Q: What chemical problem does this site on an actinomycete GNAT family N-acetyltransferase pose for a binder?

A: It mixes greasy leucine, isoleucine and proline with polar side chains and exposed backbone. A binder has to cover the former without burying hydrogen-bonding groups unpartnered. Every structure and binding outcome here is computed, not measured.

Q: The target sequence is: MTFLSAARPCQTGTPSLTVTSYGDPEARRLARALHAEQVAVYGFADDPDDTPASHFELPQGLFIVARCDESPEAVGCGGWRLLSPGTAEIKRMYVTQEGRGGGIGRQILEHLESHAVSRGVIRMVLETGVRNDAALALYRRCGYQPCPSYVPGRDSSVNRAMVKRLPWTGC

The starting 82-residue minibinder is: PKREIREILEEVYYAVKDGDREGAMAAYRRLVEDHPDELASAQIQEWAEALLEAIDALSAARVRNAIIFLLRDLVGDIDFER

How do they meet?

A: From the binder's fourth helix, Trp47 and Ala50 rest on target Pro85. From its fifth, Phe69 covers target Leu82 through Pro85, Asn65 hydrogen-bonds to the backbone of target Pro85 and Arg119, and Arg62 lies against target Gly120 and Ile122.

Q: What is the net effect of aspartate in place of binder Glu33, glutamate in place of Ala40, and asparagine in place of both Leu58 and Ile68?

A: A predicted gain in binding, so this mutant becomes the parent sequence. Asn68 only grazes target Pro59, where isoleucine packed, and the other three make no lasting contact. Binder Arg62 newly reaches target Gly86, but no single replacement can be credited.

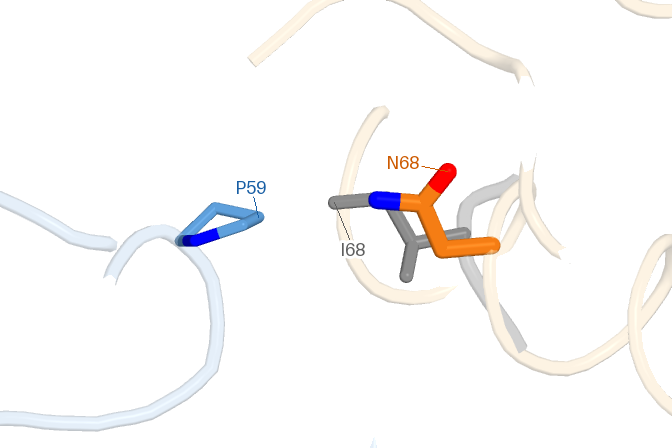
Asparagine in place of Ile68 near target Pro59, with the old side chain gray, the new one orange and target residues blue. Throughout, dashed lines are the polar contacts of just the one model drawn; the description keeps to bonds found in a majority of the models.

Q: Does tryptophan in place of Ala50 leave affinity intact?

A: Predicted affinity actually increases, and the replacement is kept. Alanine touches only target Pro85, whereas the broad indole spans Ser84, Pro85, Gly86 and Ile122, probably burying more surface. Binder Arg62 also trades packing on target Gly120 for a hydrogen bond to its backbone.

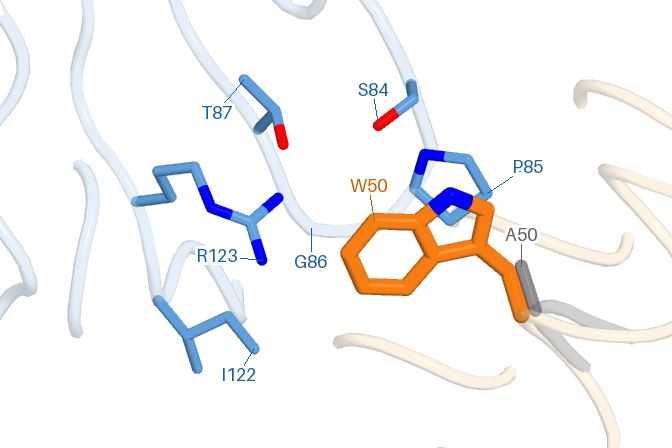
Tryptophan in place of Ala50, with target Ser84 through Thr87, Ile122 and Arg123.

Q: Which way does tyrosine in place of Arg62 shift affinity?

A: Sharply downward, in the prediction, so the parent sequence stands. The ring keeps target Gly86 and Ile122 and adds Pro85, but the Gly120 hydrogen bond goes, and binder Trp50 loses target Ile122. A rigid ring may fit here less well than arginine's flexible, charged chain.

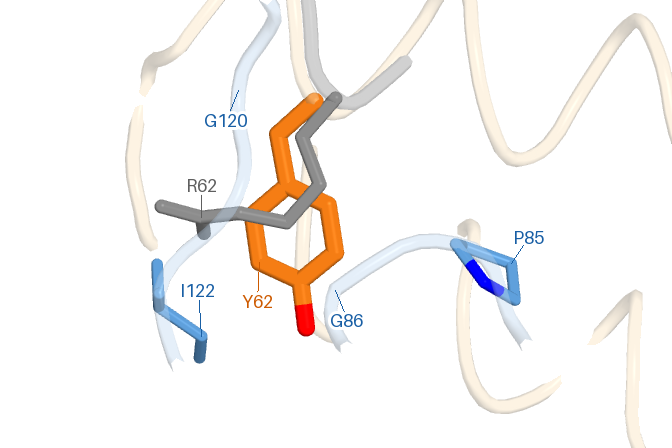
Tyrosine in place of Arg62, with target Pro85, Gly86, Gly120 and Ile122.

Q: What comes of that same tyrosine with glutamate in place of Ala66, leucine in place of Asn68 and valine in place of Phe69?

A: A large predicted loss, and the mutant is dropped. No reliable pose emerges. Glutamate would bring charge beside target Pro85, and valine would cover less of the target strand than phenylalanine, but the tyrosine is already costly alone.

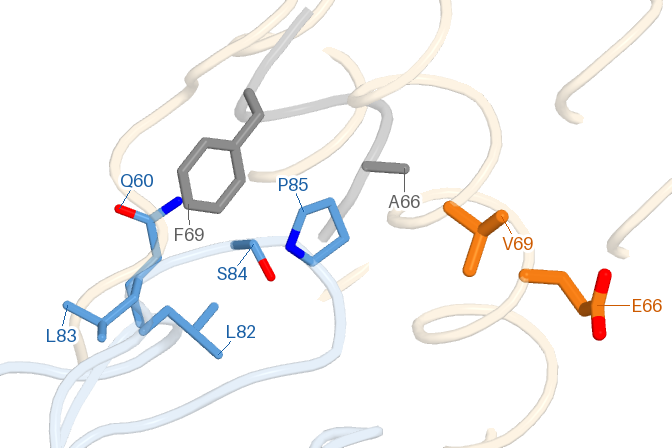
Valine in place of Phe69 and glutamate in place of Ala66, laid onto the earlier pose near target Gln60 and Leu82 through Pro85.

Q: Does affinity survive asparagine in place of Ser59?

A: Yes, predicted affinity is about the same, and serine stays. This binder loop position goes from no steady contact to merely brushing target Gly120.

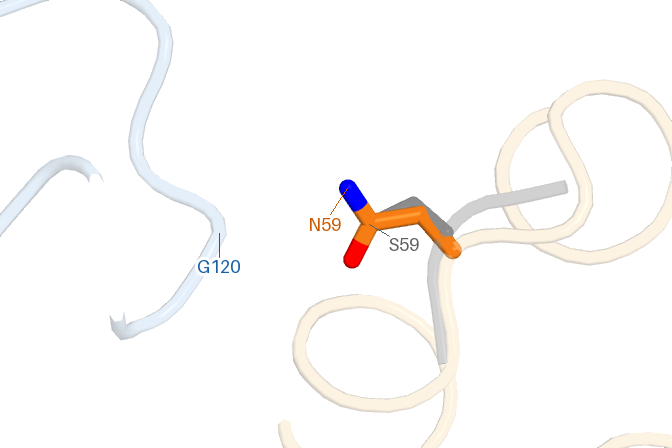
Asparagine in place of Ser59, near target Gly120.

Q: Where does affinity go with lysine in place of Arg62, aspartate in place of Asn65, leucine in place of Phe69 and tyrosine in place of Phe80?

A: It is predicted to fall steeply, so none is kept. The mutant has no dependable pose. Aspartate lacks the amide with which Asn65 can donate hydrogen bonds to the target backbone, a plausible cause, though the replacements cannot be separated here.

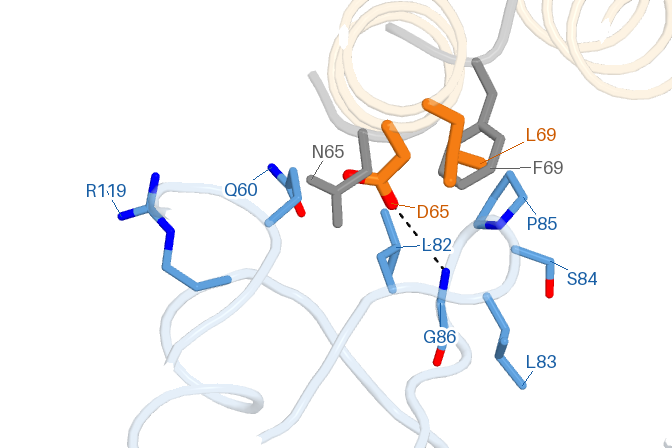
Aspartate in place of Asn65 and leucine in place of Phe69, with target Gln60, Leu82 through Gly86, and Arg119.

Q: What is the net effect of tyrosine in place of Phe80 alone?

A: Essentially none is predicted, so phenylalanine stays. Tyrosine packs against target Gln60 and hydrogen-bonds to it, where phenylalanine has no steady contact. An exposed hydrogen bond may do little more than replace one with water.

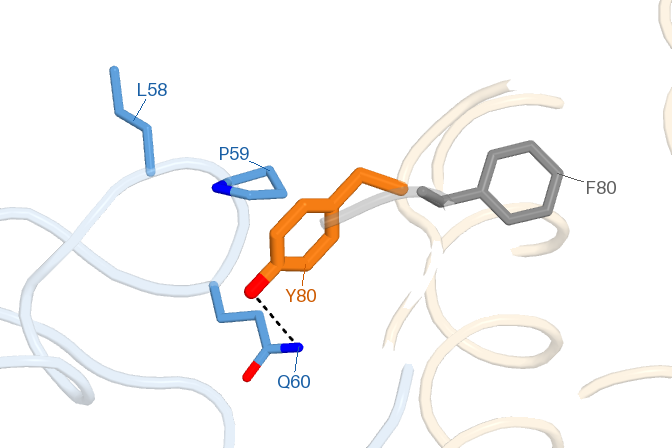
Tyrosine in place of Phe80, with target Leu58, Pro59 and Gln60.

Q: Is affinity preserved with leucine in place of Glu81?

A: It is predicted to rise, and this becomes the parent sequence. Either side chain only skims target Pro59, so the benefit seems indirect. Binder Phe80 now settles on target Pro59 and Gln60, and binder Arg64 hydrogen-bonds to the backbone of target Arg119, although binder Arg62 gives up its bond to target Gly120.

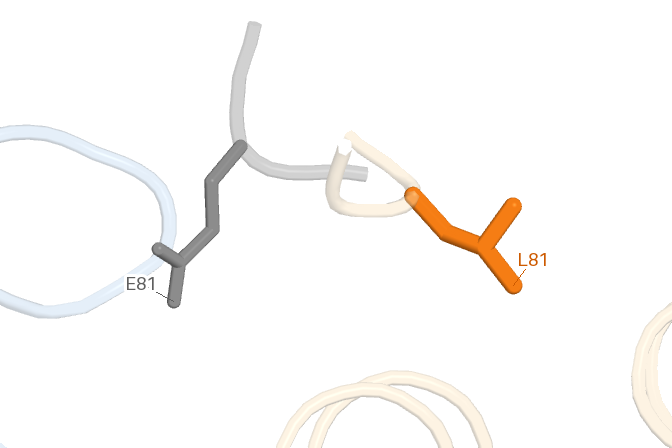
Leucine in place of Glu81, with the old binder laid onto the new pose and no target residue close enough to draw.

Q: In which direction does phenylalanine in place of Trp47 move affinity?

A: Far downward, by prediction, so tryptophan stays. The mutant finds no convincing pose. The larger indole lies on target Ser84 and Pro85, and a single ring may be too small to do that job.

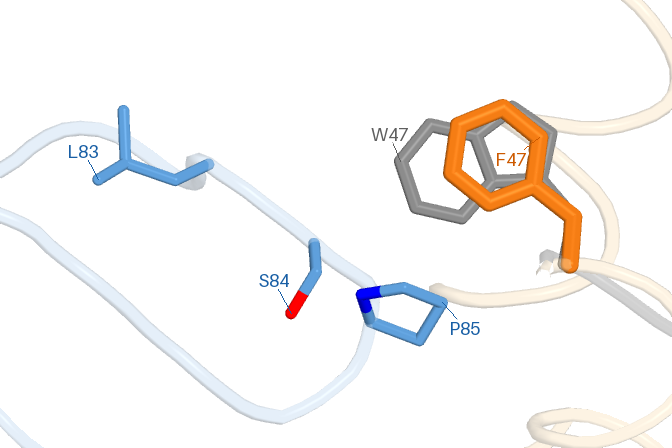
Phenylalanine in place of Trp47, laid onto the earlier pose beside target Leu83, Ser84 and Pro85.

Q: What does asparagine in place of Arg62 do to binding overall?

A: It brings a large predicted loss and is discarded. Arginine packs against target Gly86, while the short, neutral amide yields no trustworthy pose, suggesting that reach or charge matters.

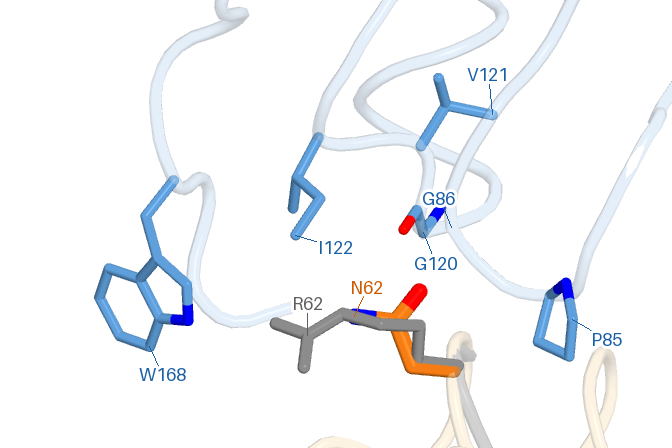
Asparagine in place of Arg62, laid onto the earlier pose near target Pro85, Gly86, Gly120 through Ile122, and Trp168.

Q: Does glutamine in place of Arg62 leave affinity intact?

A: No, predicted affinity drops heavily, and arginine stays. Glutamine touches target Pro85, Gly86 and Gly120, even hydrogen-bonding to the Gly120 backbone. But the pose shifts: binder Trp47 leaves target Ser84 and Pro85, and binder Trp50 slides toward target Leu82 and Leu83. Arginine may help hold the whole interface in register.

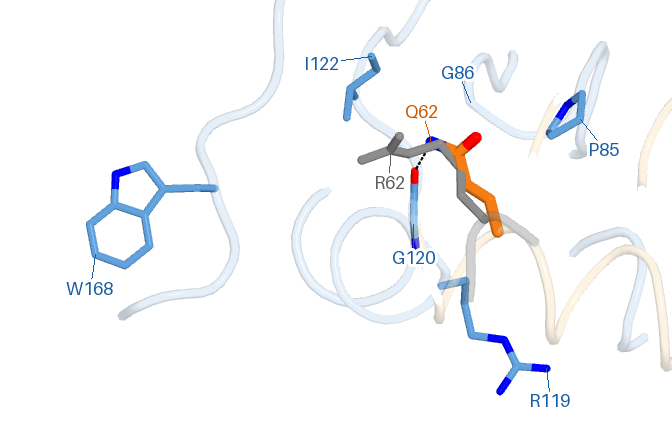
Glutamine in place of Arg62, with target Pro85, Gly86, Arg119, Gly120, Ile122 and Trp168.

Q: Which way does arginine in place of Asn65 push affinity?

A: Strongly downward in the model, so it is not kept. No credible pose remains. Asparagine fits against target Leu82 and Pro85 while bonding to the backbone, and a long cation probably cannot copy that geometry, especially near target Arg119.

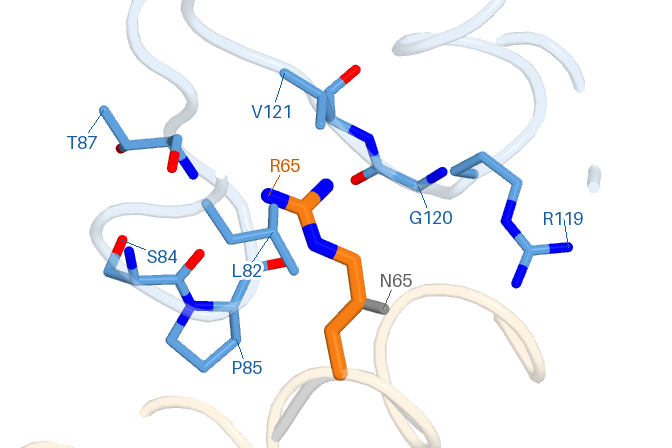
Arginine in place of Asn65, laid onto the earlier pose among target residues including Leu82, Pro85 and Arg119.

Q: What is the net effect of tyrosine in place of Trp47, alanine in place of Trp50, leucine in place of Asn68 and glutamate in place of Leu81?

A: A large predicted loss, leaving the parent sequence unchanged. The pose moves, and of the target patch the tryptophans covered, Tyr47 and Ala50 hold only Pro85. Binder Leu68 packs on target Pro59, but binder Arg64 loses its backbone bond. Undoing two earlier gains probably contributes.

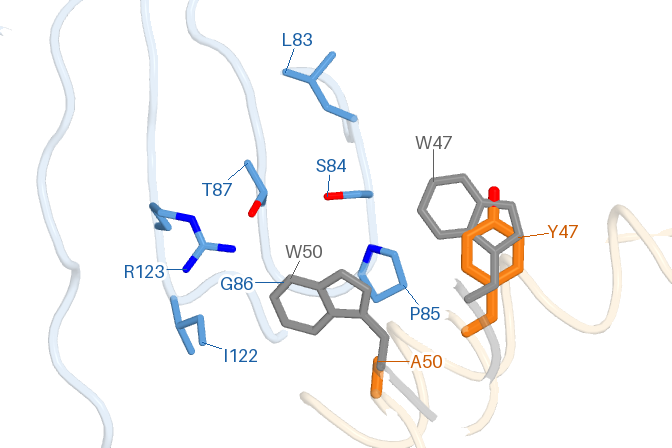
Alanine in place of Trp50 and tyrosine in place of Trp47, with target Leu83 through Thr87, Ile122 and Arg123.

Q: Does affinity hold with serine in place of Trp50, asparagine in place of Arg62, and tyrosine in place of both Ser59 and Ala66?

A: No, predicted affinity falls a long way, and the mutant is set aside. Its pose is unresolved. Serine removes the indole's broad cover, but Asn62 alone is already damaging, so the others cannot be judged.

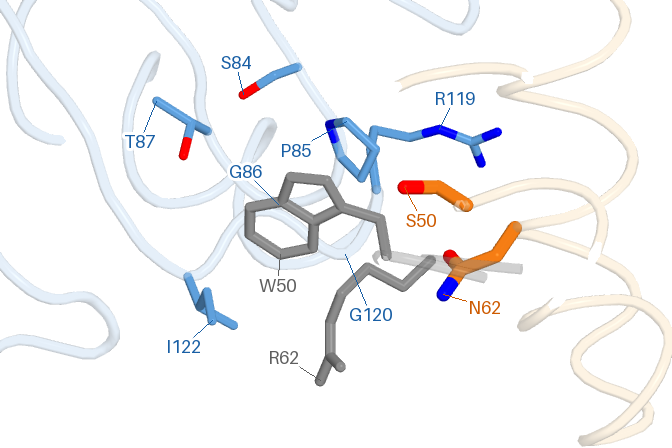
Serine in place of Trp50 and asparagine in place of Arg62, with target Ser84 through Thr87, Arg119, Gly120 and Ile122.

Q: How does leucine in place of Phe80 shift affinity?

A: In neither direction appreciably, as predicted, so phenylalanine remains. Both pack on target Pro59 and Gln60, suggesting that an aromatic ring is optional here.

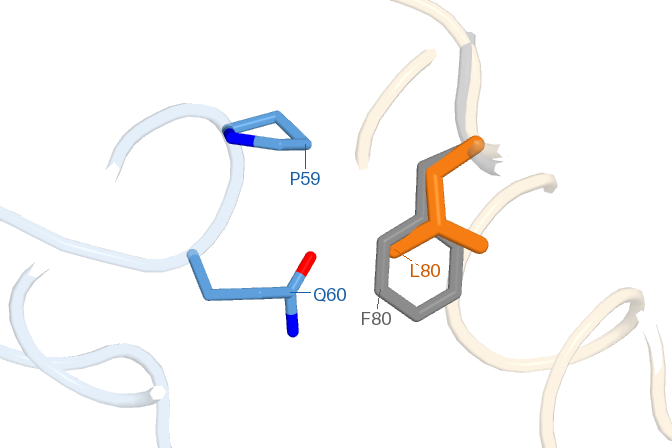
Leucine in place of Phe80, with target Pro59 and Gln60.

Q: What is the net result of valine in place of Asn65?

A: A large predicted loss, so asparagine stays. The mutant lacks a reliable pose. Valine is compact, but its side chain cannot hydrogen-bond to the target backbone, so small size alone seems insufficient.

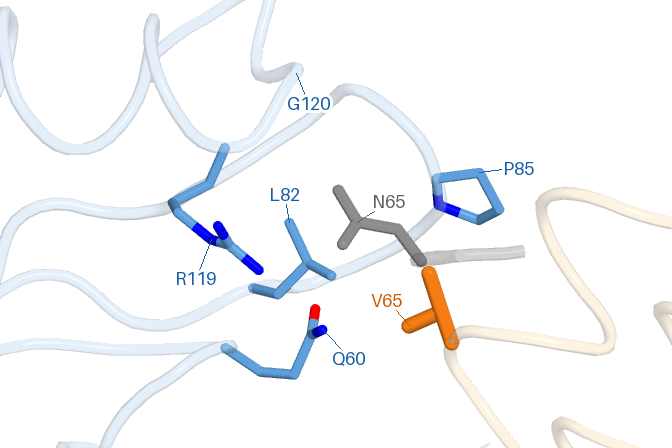
Valine in place of Asn65, with target Gln60, Leu82, Pro85, Arg119 and Gly120.

Q: Is affinity intact with asparagine in place of Pro1, tyrosine in place of Trp47, alanine in place of Trp50 and aspartate in place of Leu81?

A: No, predicted affinity is far lower, and the parent sequence stands. Binder positions 1 and 81 make no steady contact, while Tyr47 and Ala50 again reach only target Pro85. Binder Arg62, Arg64 and Asn65 also lose contacts, and the blame cannot be divided.

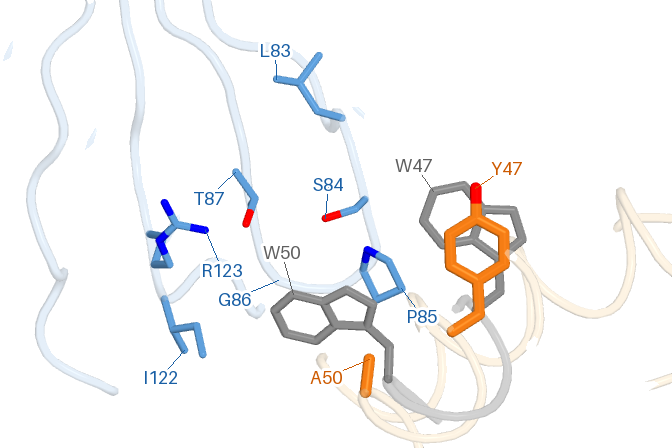
Alanine in place of Trp50 and tyrosine in place of Trp47, beside target Leu83 through Thr87, Ile122 and Arg123.

Q: Which design is best overall?

A: The one carrying Asp33, Glu40, Trp50, Asn58, Asn68 and Leu81, which has a confidently modelled interface and is predicted to bind far better than the start: PKREIREILEEVYYAVKDGDREGAMAAYRRLVDDHPDELESAQIQEWAEWLLEAIDANSAARVRNAINFLLRDLVGDIDFLR

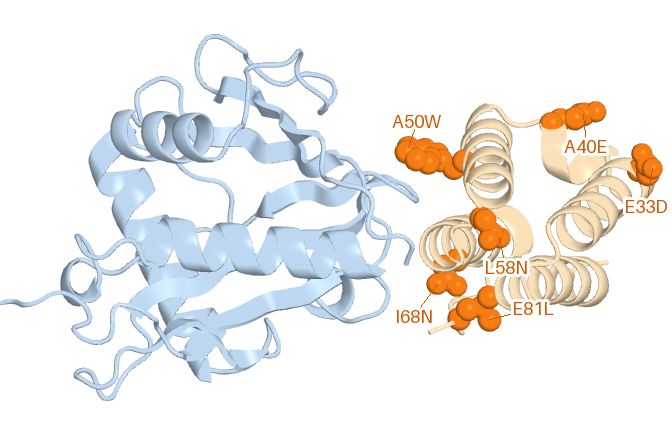
The final complex, with the target pale blue, the binder pale orange and side chains that differ from the start as orange spheres.

Q: What does this target want from a binder?

A: The predictions favor broad aromatic cover around target Pro85, from tryptophans at binder positions 47 and 50. Binder Phe69 and Ala66 complete that cover, though neither is tested alone. They favor asparagine at 65, whose compact amide suits the target backbone, and arginine at 62, beside target Gly86. In the binder's tail, leucine is preferred to glutamate at 81, while 80 tolerates phenylalanine, tyrosine or leucine.

They argue against shrinking either tryptophan, putting tyrosine or a neutral amide at 62, or putting arginine or valine at 65. An extra hydrogen bond is not enough to expect tighter binding, particularly if the tryptophans are displaced.